Mutating a minibinder against a dihydrofolate reductase family protein

The target is a dihydrofolate reductase family protein from Desulfosarcina.

Target sequence: AGVMIMGSTTFDTIGRVLPGRKTIVMTRNLDRRSDRDDLEFTQAPPEQIIAELASQGYEEAVVVGGAKINQLFAAKGLIDELILTLSPFAFGTGLSIFSGAVDLKLALKSFCQIDENTLCVRYRVIHPK

Starting binder sequence: SNLRRVVLVAHIMNIVPENVEKQIDLALKIARRLGNHAVKASFAAPVKYYVLNEPGISEEDRRRYVRRLDRILDLIDRLAAEAARRQ

Co-folded model of the target and the binder:
Amino acid sequence: AGVMIMGSTTFDTIGRVLPGRKTIVMTRNLDRRSDRDDLEFTQAPPEQIIAELASQGYEEAVVVGGAKINQLFAAKGLIDELILTLSPFAFGTGLSIFSGAVDLKLALKSFCQIDENTLCVRYRVIHPK
Amino acid sequence: SNLRRVVLVAHIMNIVPENVEKQIDLALKIARRLGNHAVKASFAAPVKYYVLNEPGISEEDRRRYVRRLDRILDLIDRLAAEAARRQ
């Protein structure tokens, strides 16, 4: 079973919960609550979320944005792998993966083509010693 | 119990009002190929967020794009539900 971690804006844009996995929504709104076993709203920092998931027996968590959530996990050194889909468009503008400065060292693990012009790459994050 | 890894899934997206339709076309192609909720959250939802908030998109185009994106999100839900039942 999988776990997805996302910000409230991403969750609200999607507008629903997915069966077959646990969704954790990071939000500052203390009034957001869920009666569902597979949906949790939390104000906990990333480290506490990861520790709690580990204690519940989960082996993997997938962080899916937005940029503020990605930044929080990256700043704490909590990201182990990065999977990026590169759309085949190049302009000087776009949506940022991170909301601020990051300095991640990456080792290429694998890559594949999704289609003729779309690349999906997987990196391992090299953590400092 | 040990959480063995945290994986960040993201889409490097260069998006402007002029390429939104191409981004929607790509989101549909990816959804048909992969059909999981990480694609929904990391690809289709960010395009929808951009469309909802970009002042350079006309209201007529905004409505049209949102309808297409909601159908893609619905497709991803159906494909993900099918995959979950097989497990």

Every structure here, and every gain, loss or tie, is a computed estimate rather than a measurement.

The first mutant has glutamine in place of Arg5, on the binder's strand, and scores about the same as the starting design. Arginine forms salt bridges with target Glu60 and Glu81 but also lies near the like charge of target Lys109. Glutamine gives up both the attraction and the repulsion, rests against target Asp80, and keeps the backbone hydrogen bonds to target Glu59 and Ala61. The backbone pairing may matter more here than the charge. The starting design remains the current lead.

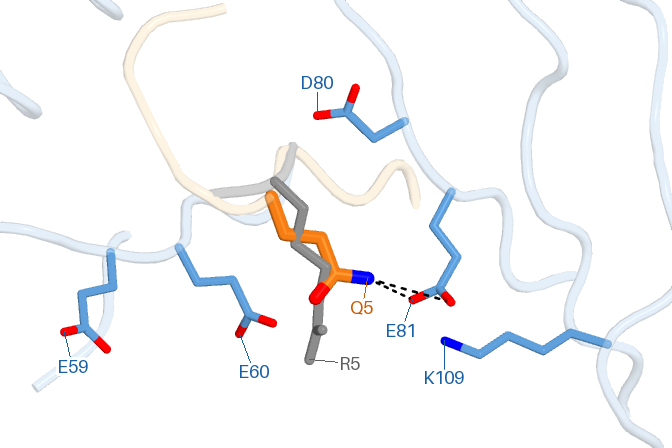
Glutamine (orange) in place of binder Arg5 (gray), with target Glu59, Glu60, Asp80, Glu81 and Lys109 in blue. In every panel, a dashed line is a polar contact in that particular model; the text follows the consensus of the predictions, so the two can differ.

Phenylalanine in place of Leu3, in the binder's opening loop, is computed to be favorable. Leucine lies against target Ile50, Ala54, Tyr58, Glu59 and Glu60. The ring keeps these neighbors except Tyr58 and reaches target Ala61, while binder Asn2 settles against Glu59. A broader hydrophobic side chain probably fills this spot between the target's helix and strand more fully. This mutant becomes the current lead.

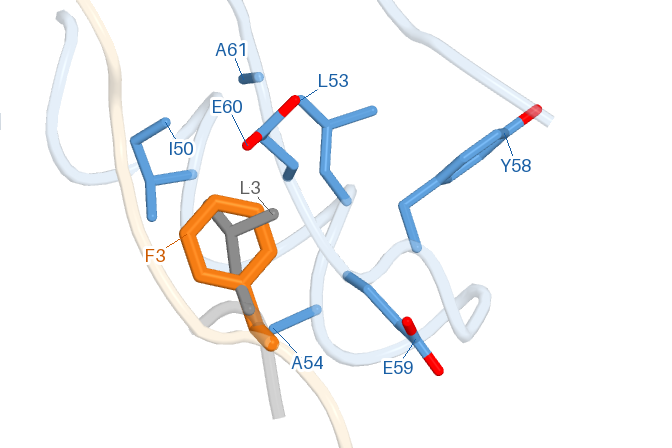
Phenylalanine in place of binder Leu3, with target Ile50, Ala54, Tyr58, Glu59, Glu60 and Ala61.

With glycine in place of Ala10, on the binder's strand, the prediction is essentially unchanged. The alanine methyl group's contact with target Ile97 disappears, but the backbone hydrogen bonds to target Ile83 and Thr85 persist, and binder Leu73 picks up target Ile14. The methyl group seems dispensable while the strand stays paired. Alanine is retained.

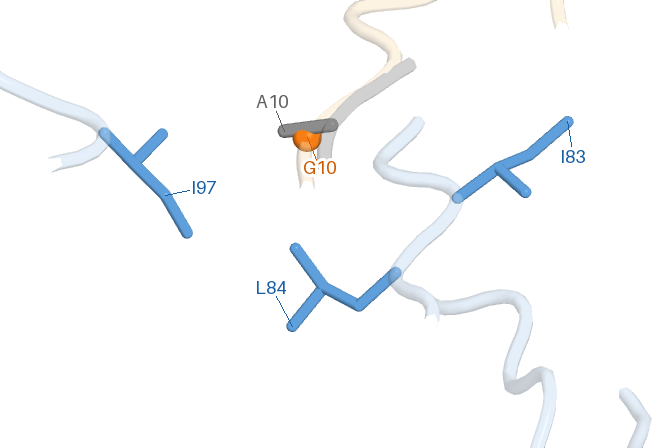
Glycine in place of binder Ala10, with target Ile83, Leu84 and Ile97.

Leucine in place of Asn2, near the binder's amino terminus, is expected neither to help nor to hurt. Both side chains lean on target Glu59, an acidic residue that offers a hydrophobic group little. New contacts from binder Phe3 to target Tyr58 and from binder Asn19 to target Phe89 bring no clear gain, and the mutation is set aside.

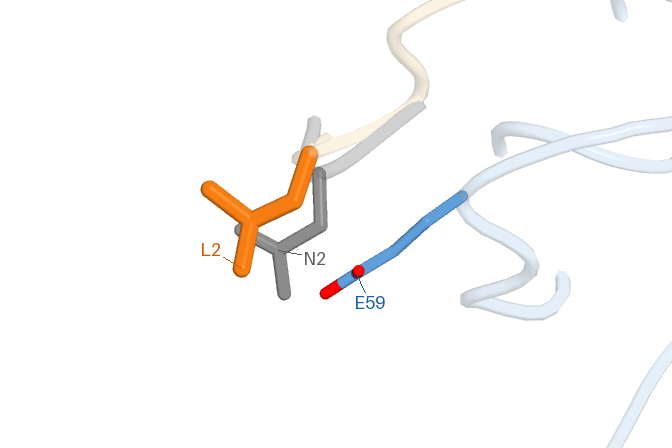
Leucine in place of binder Asn2, beside target Glu59.

A mutant with asparagine in place of Lys29, in the binder's first helix, is predicted to bind more weakly. Lysine forms a salt bridge with target Asp115, whereas the shorter, uncharged asparagine only grazes that residue. Losing the charge pair is the likely cost, so lysine stays.

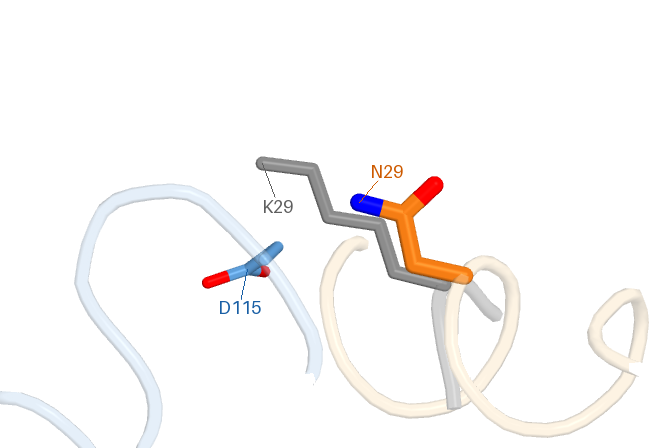
Asparagine in place of binder Lys29, with target Asp115.

Tyrosine in place of Val6, on the binder's strand, is far inferior by the score. Valine sits against target Ile50 while its backbone pairs with target Asp80 and Glu81. Tyrosine preserves all of this and also reaches target Ala61 and Leu78, but binder Arg5 no longer lies against Glu81, and binder Asn2 and Asn19 lose their contacts with target Glu59 and Phe91. The large ring may crowd a space suited to valine, although the contacts alone do not account for so large a drop. The mutation is rejected.

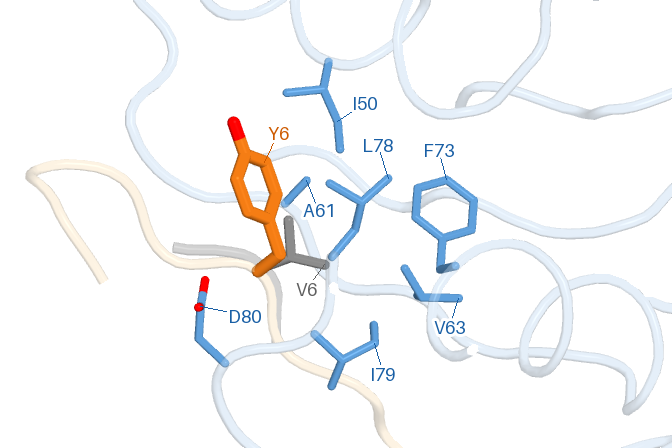
Tyrosine in place of binder Val6, with target Ile50, Ala61, Val63, Phe73, Leu78 and Asp80.

Leucine in place of Gln23, in the binder's first helix, is expected to help. Either residue touches target Phe89, but a nonpolar side chain is plausibly a better partner for that aromatic ring than an amide. Elsewhere, binder Leu8 gains target Val63, binder Asn14 moves its hydrogen bond from the backbone of target Phe89 to that of Thr93, and binder Asn19 leaves target Phe91. Leu23 joins Phe3 in the current lead.

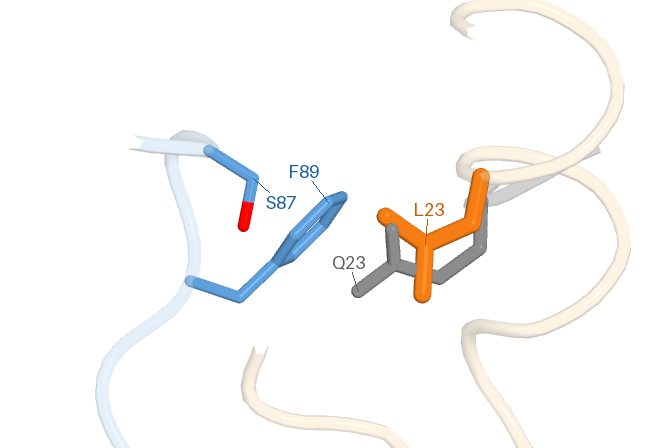
Leucine in place of binder Gln23, with target Ser87 and Phe89.

Aspartate in place of Asn2 is computed to be unfavorable. In the current lead, this binder asparagine only brushes target Tyr58 and Glu59, and aspartate has just a faint contact with Glu59. Such sparse contacts explain little. Since uncharged leucine is tolerated here, one possibility is repulsion between the new negative charge and the target's acidic Glu59 and Glu60. Asparagine is kept.

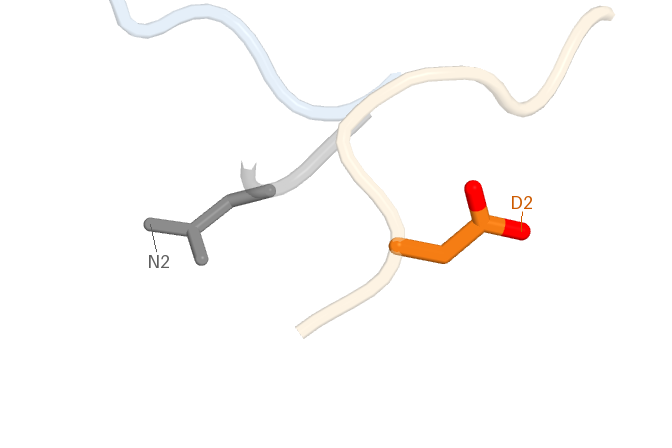
Aspartate in place of binder Asn2, with the old binder laid onto the new pose and no target residue close enough to draw.

The mutant carrying serine in place of Asp77, in the binder's third helix, is predicted to bind more tightly. Aspartate lies against target Pro19, while the smaller serine only skims the target loop from Arg16 to Pro19. Binder Asp70 now forms a salt bridge with Arg16, and binder Asn14 and Asn19 recover their contacts with the Phe89 backbone and Phe91, though binder Leu73 loses a backbone hydrogen bond to Arg16. The benefit may come from taking a charge away from a largely nonpolar stretch and letting the helix resettle. Ser77 is carried into the current lead.

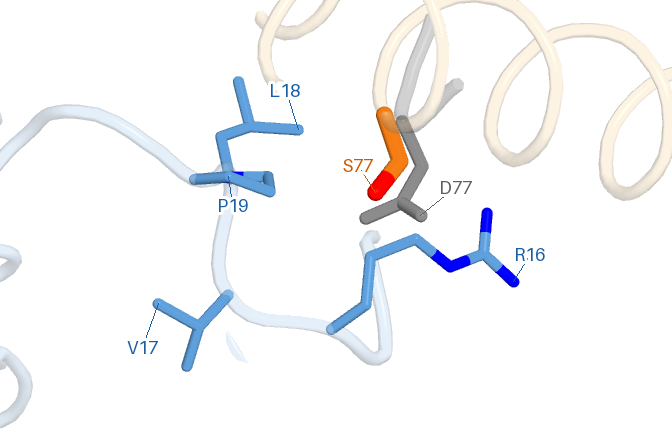
Serine in place of binder Asp77, with target Arg16, Val17, Leu18 and Pro19.

Methionine in place of Phe43, in the binder's second helix, is expected to hurt. The phenylalanine is only just in reach of target Thr85, and methionine has no lasting contact with the target. Binder Leu8 and Leu34 also lose target Val63 and Ile114, while binder Ile12 gains Ile97. With so little direct contact at stake, the ring may serve mainly to support the binder's own fold. Phenylalanine remains.

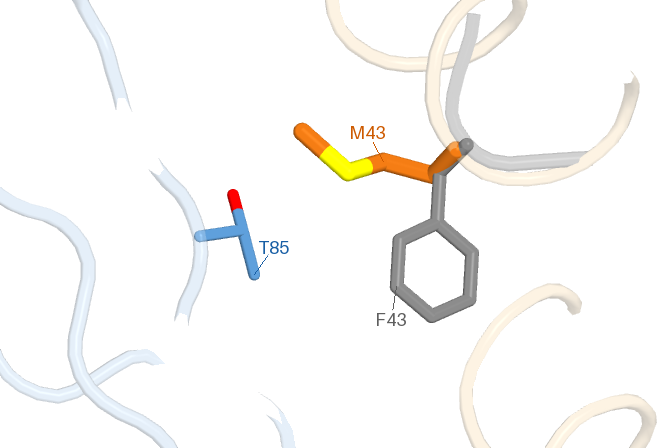
Methionine in place of binder Phe43, with target Thr85.

Leucine in place of Ile12, toward the end of the binder's strand, comes out about even with the current lead. The side chain trades target Leu86 for Leu84 and Ile97, and the backbone still pairs with target Thr85 and Ser87. This hydrophobic patch appears to accept either isomer, and isoleucine is left as it is.

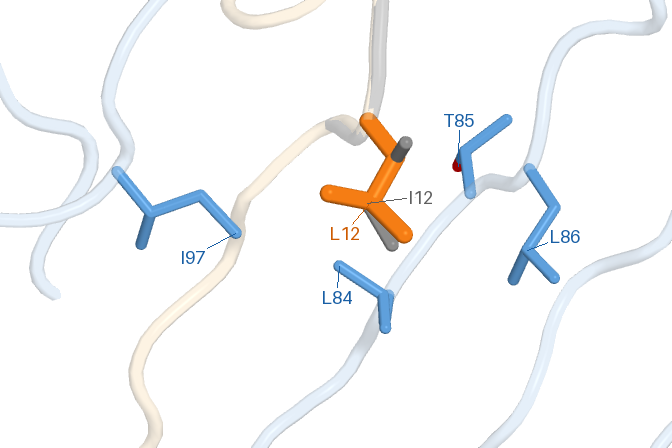
Leucine in place of binder Ile12, with target Leu84, Thr85, Leu86 and Ile97.

Glutamate in place of Ala38, in the binder's second helix, is computed to be neutral. It keeps alanine's contacts with target Met4 and Val62 and adds a salt bridge to target Arg21. The cost of holding a charge beside nonpolar residues may cancel the value of that bridge. The current lead keeps alanine.

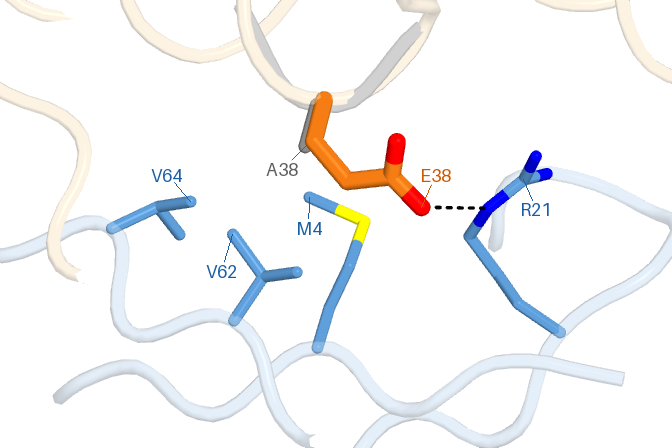
Glutamate in place of binder Ala38, with target Met4, Arg21, Val62 and Val64.

With proline in place of Ile30, in the binder's first helix, the design is inferior by the score. Isoleucine makes a hydrophobic contact with target Ile114 that proline hardly maintains, and binder Met13 loses its backbone hydrogen bond to target Leu95. Proline also lacks the amide hydrogen that a helix uses for its own hydrogen bonds, so distortion may compound the lost packing. The mutation is dropped.

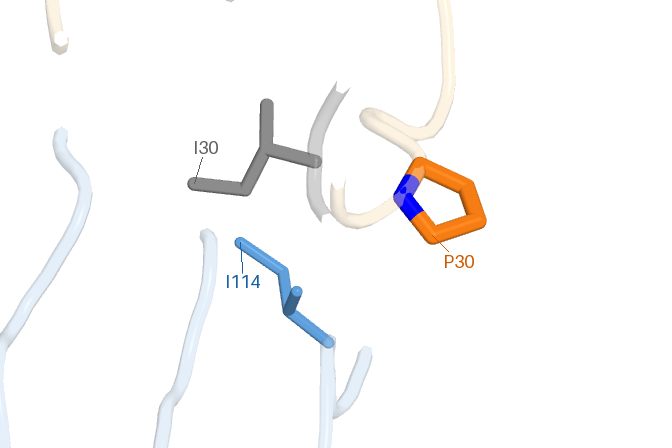
Proline in place of binder Ile30, with the old binder laid onto the new pose and target Ile114 shown.

Histidine in place of Asn14, in the loop after the binder's strand, makes no appreciable difference to the prediction. Asparagine lies along target Phe89, Ala90 and Phe91 and hydrogen bonds to the Phe89 backbone. Histidine covers the same residues plus target Thr93, bonding instead to the backbones of Phe91 and Thr93. One polar anchor on this loop seems as useful as the other, and asparagine stays.

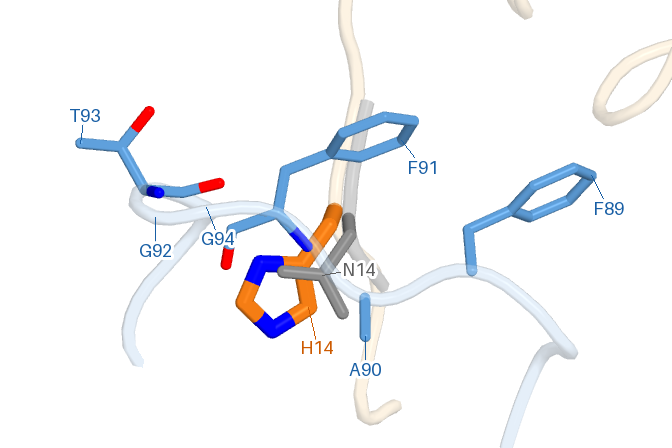
Histidine in place of binder Asn14, with the target loop from Phe89 to Gly94.

Phenylalanine in place of Ala38 gives a mutant that is predicted to bind more weakly. The ring keeps target Met4 and reaches target Leu18 and Arg21, but gives up target Val62. Alanine and the flexible glutamate both hold that Val62 contact, which suggests that a rigid, bulky ring fits poorly here, though it is hydrophobic. The current lead is unchanged.

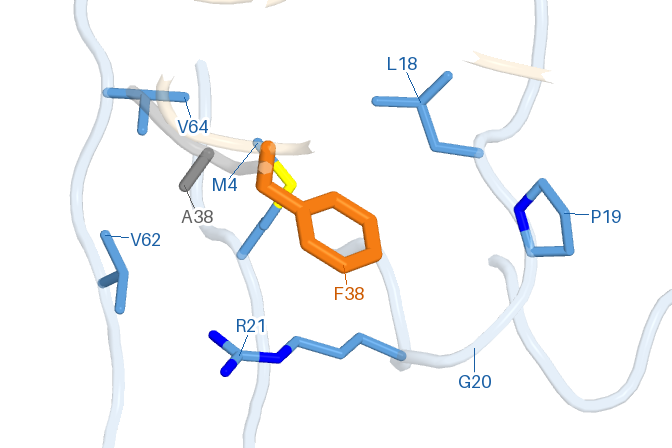
Phenylalanine in place of binder Ala38, with target Met4, Leu18, Arg21, Val62 and Val64.

Glutamine in place of His37, in the binder's second helix, scores level with the current lead. Both residues sit at the fringe of the interface, in only light contact with target Leu18 and Arg21, so exchanging one polar group for another probably has little to act on. The mutation is not adopted.

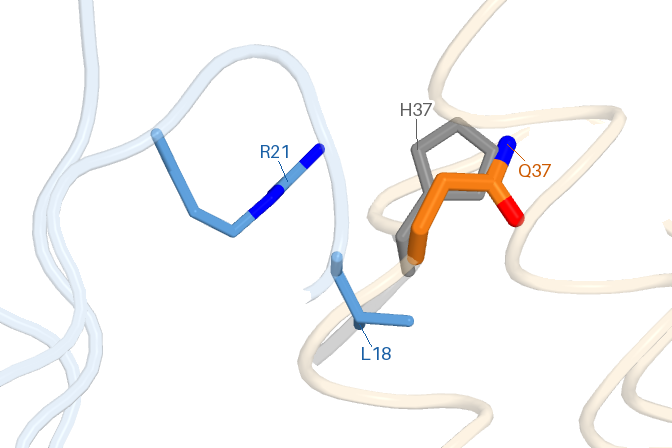
Glutamine in place of binder His37, with target Leu18 and Arg21.

Tyrosine in place of Leu8, in the middle of the binder's strand, is computed to be unfavorable. Leucine nestles among target Val63, Asn70, Ile79, Leu82 and Phe98. Tyrosine adds a hydrogen bond to the backbone of target Ile97 but loses Val63. Farther along the binder, Met13 and Asn14 lose their hydrogen bonds to target Leu95 and Phe89, and Asn19 leaves target Phe91. The longer, polar-tipped ring may be too much for this mostly hydrophobic pocket, unsettling the loop beyond. Leucine is retained.

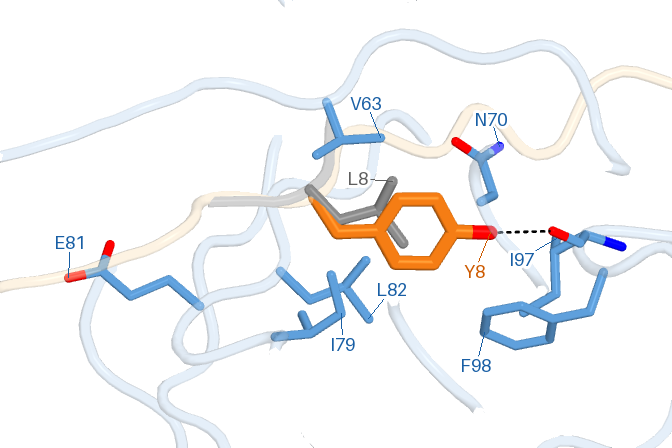
Tyrosine in place of binder Leu8, with target Val63, Asn70, Ile79, Leu82, Ile97 and Phe98.

Asparagine in place of His11, on the binder's strand, has no clear computed effect. Histidine rests on target Thr85 and hydrogen bonds to it, while asparagine only approaches target Leu84, Thr85 and Ile97. Binder Phe43 moves into firmer contact with Thr85, which may compensate, or the hydrogen bond may simply be worth little. Histidine stays.

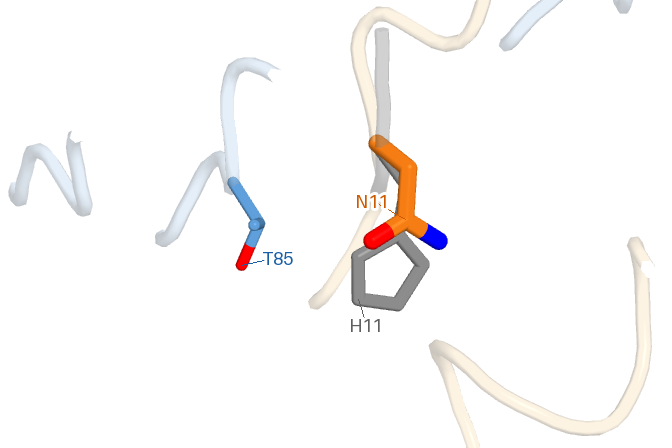
Asparagine in place of binder His11, with target Thr85.

Asparagine in place of Val16, in the loop before the binder's first helix, leaves the score about where it is. Both side chains lie against target Phe91, so this contact apparently does not require a hydrophobic residue. The current lead keeps valine.

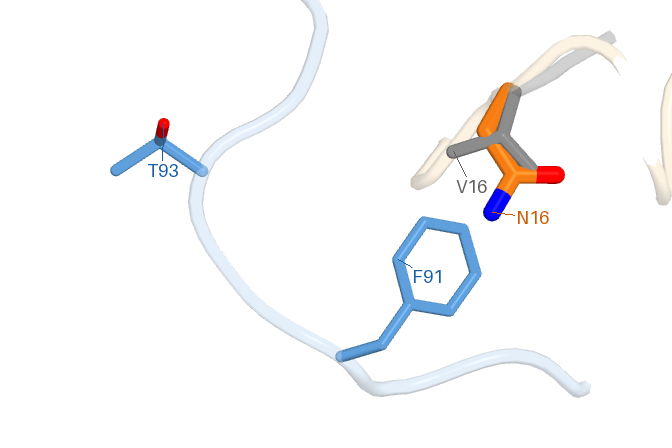
Asparagine in place of binder Val16, with target Phe91 and Thr93.

The best design overall carries phenylalanine in place of Leu3, leucine in place of Gln23 and serine in place of Asp77. It is far superior to the starting design by the score, and its interface is predicted with confidence.

Final binder sequence: SNFRRVVLVAHIMNIVPENVEKLIDLALKIARRLGNHAVKASFAAPVKYYVLNEPGISEEDRRRYVRRLDRILDLISRLAAEAARRQ

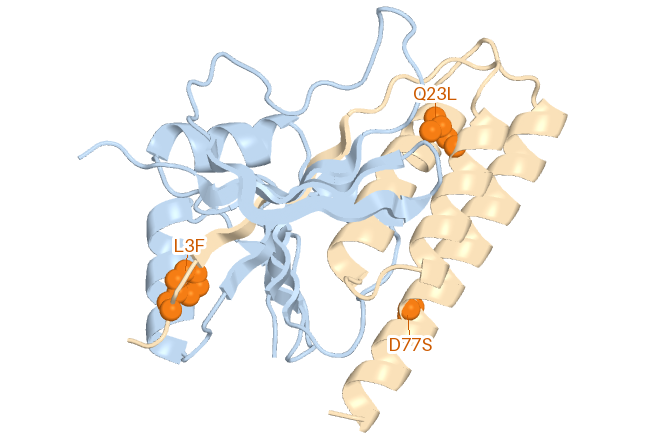
The final complex, with the target in pale blue, the binder in pale orange and the side chains that differ from the start as orange spheres.

For this target, the predictions favor a binder strand, residues 5 to 12, that pairs through its backbone with target Glu59 to Val63 on one side and Asp80 to Ser87 on the other. On that strand they favor modest aliphatic side chains: valine at position 6 against target Ile50, leucine at 8 in the pocket around target Leu82 and Phe98, and isoleucine or leucine at 12. Around it they favor phenylalanine at binder position 3 by target Ile50 and Ala54, leucine at 23 on target Phe89, lysine at 29 opposite target Asp115, isoleucine at 30 on target Ile114, phenylalanine at 43, and a small uncharged serine at 77 beside target Pro19.

Binder positions 5, 10, 11, 14, 16 and 37 tolerate the substitutions tried, and an added salt bridge or hydrogen bond does not by itself improve the prediction. The computed results argue against tyrosine at binder positions 6 and 8, with the largest penalty at 6, and against phenylalanine at 38, proline at 30, methionine at 43, aspartate at 2 or 77, and giving up the positive charge at 29.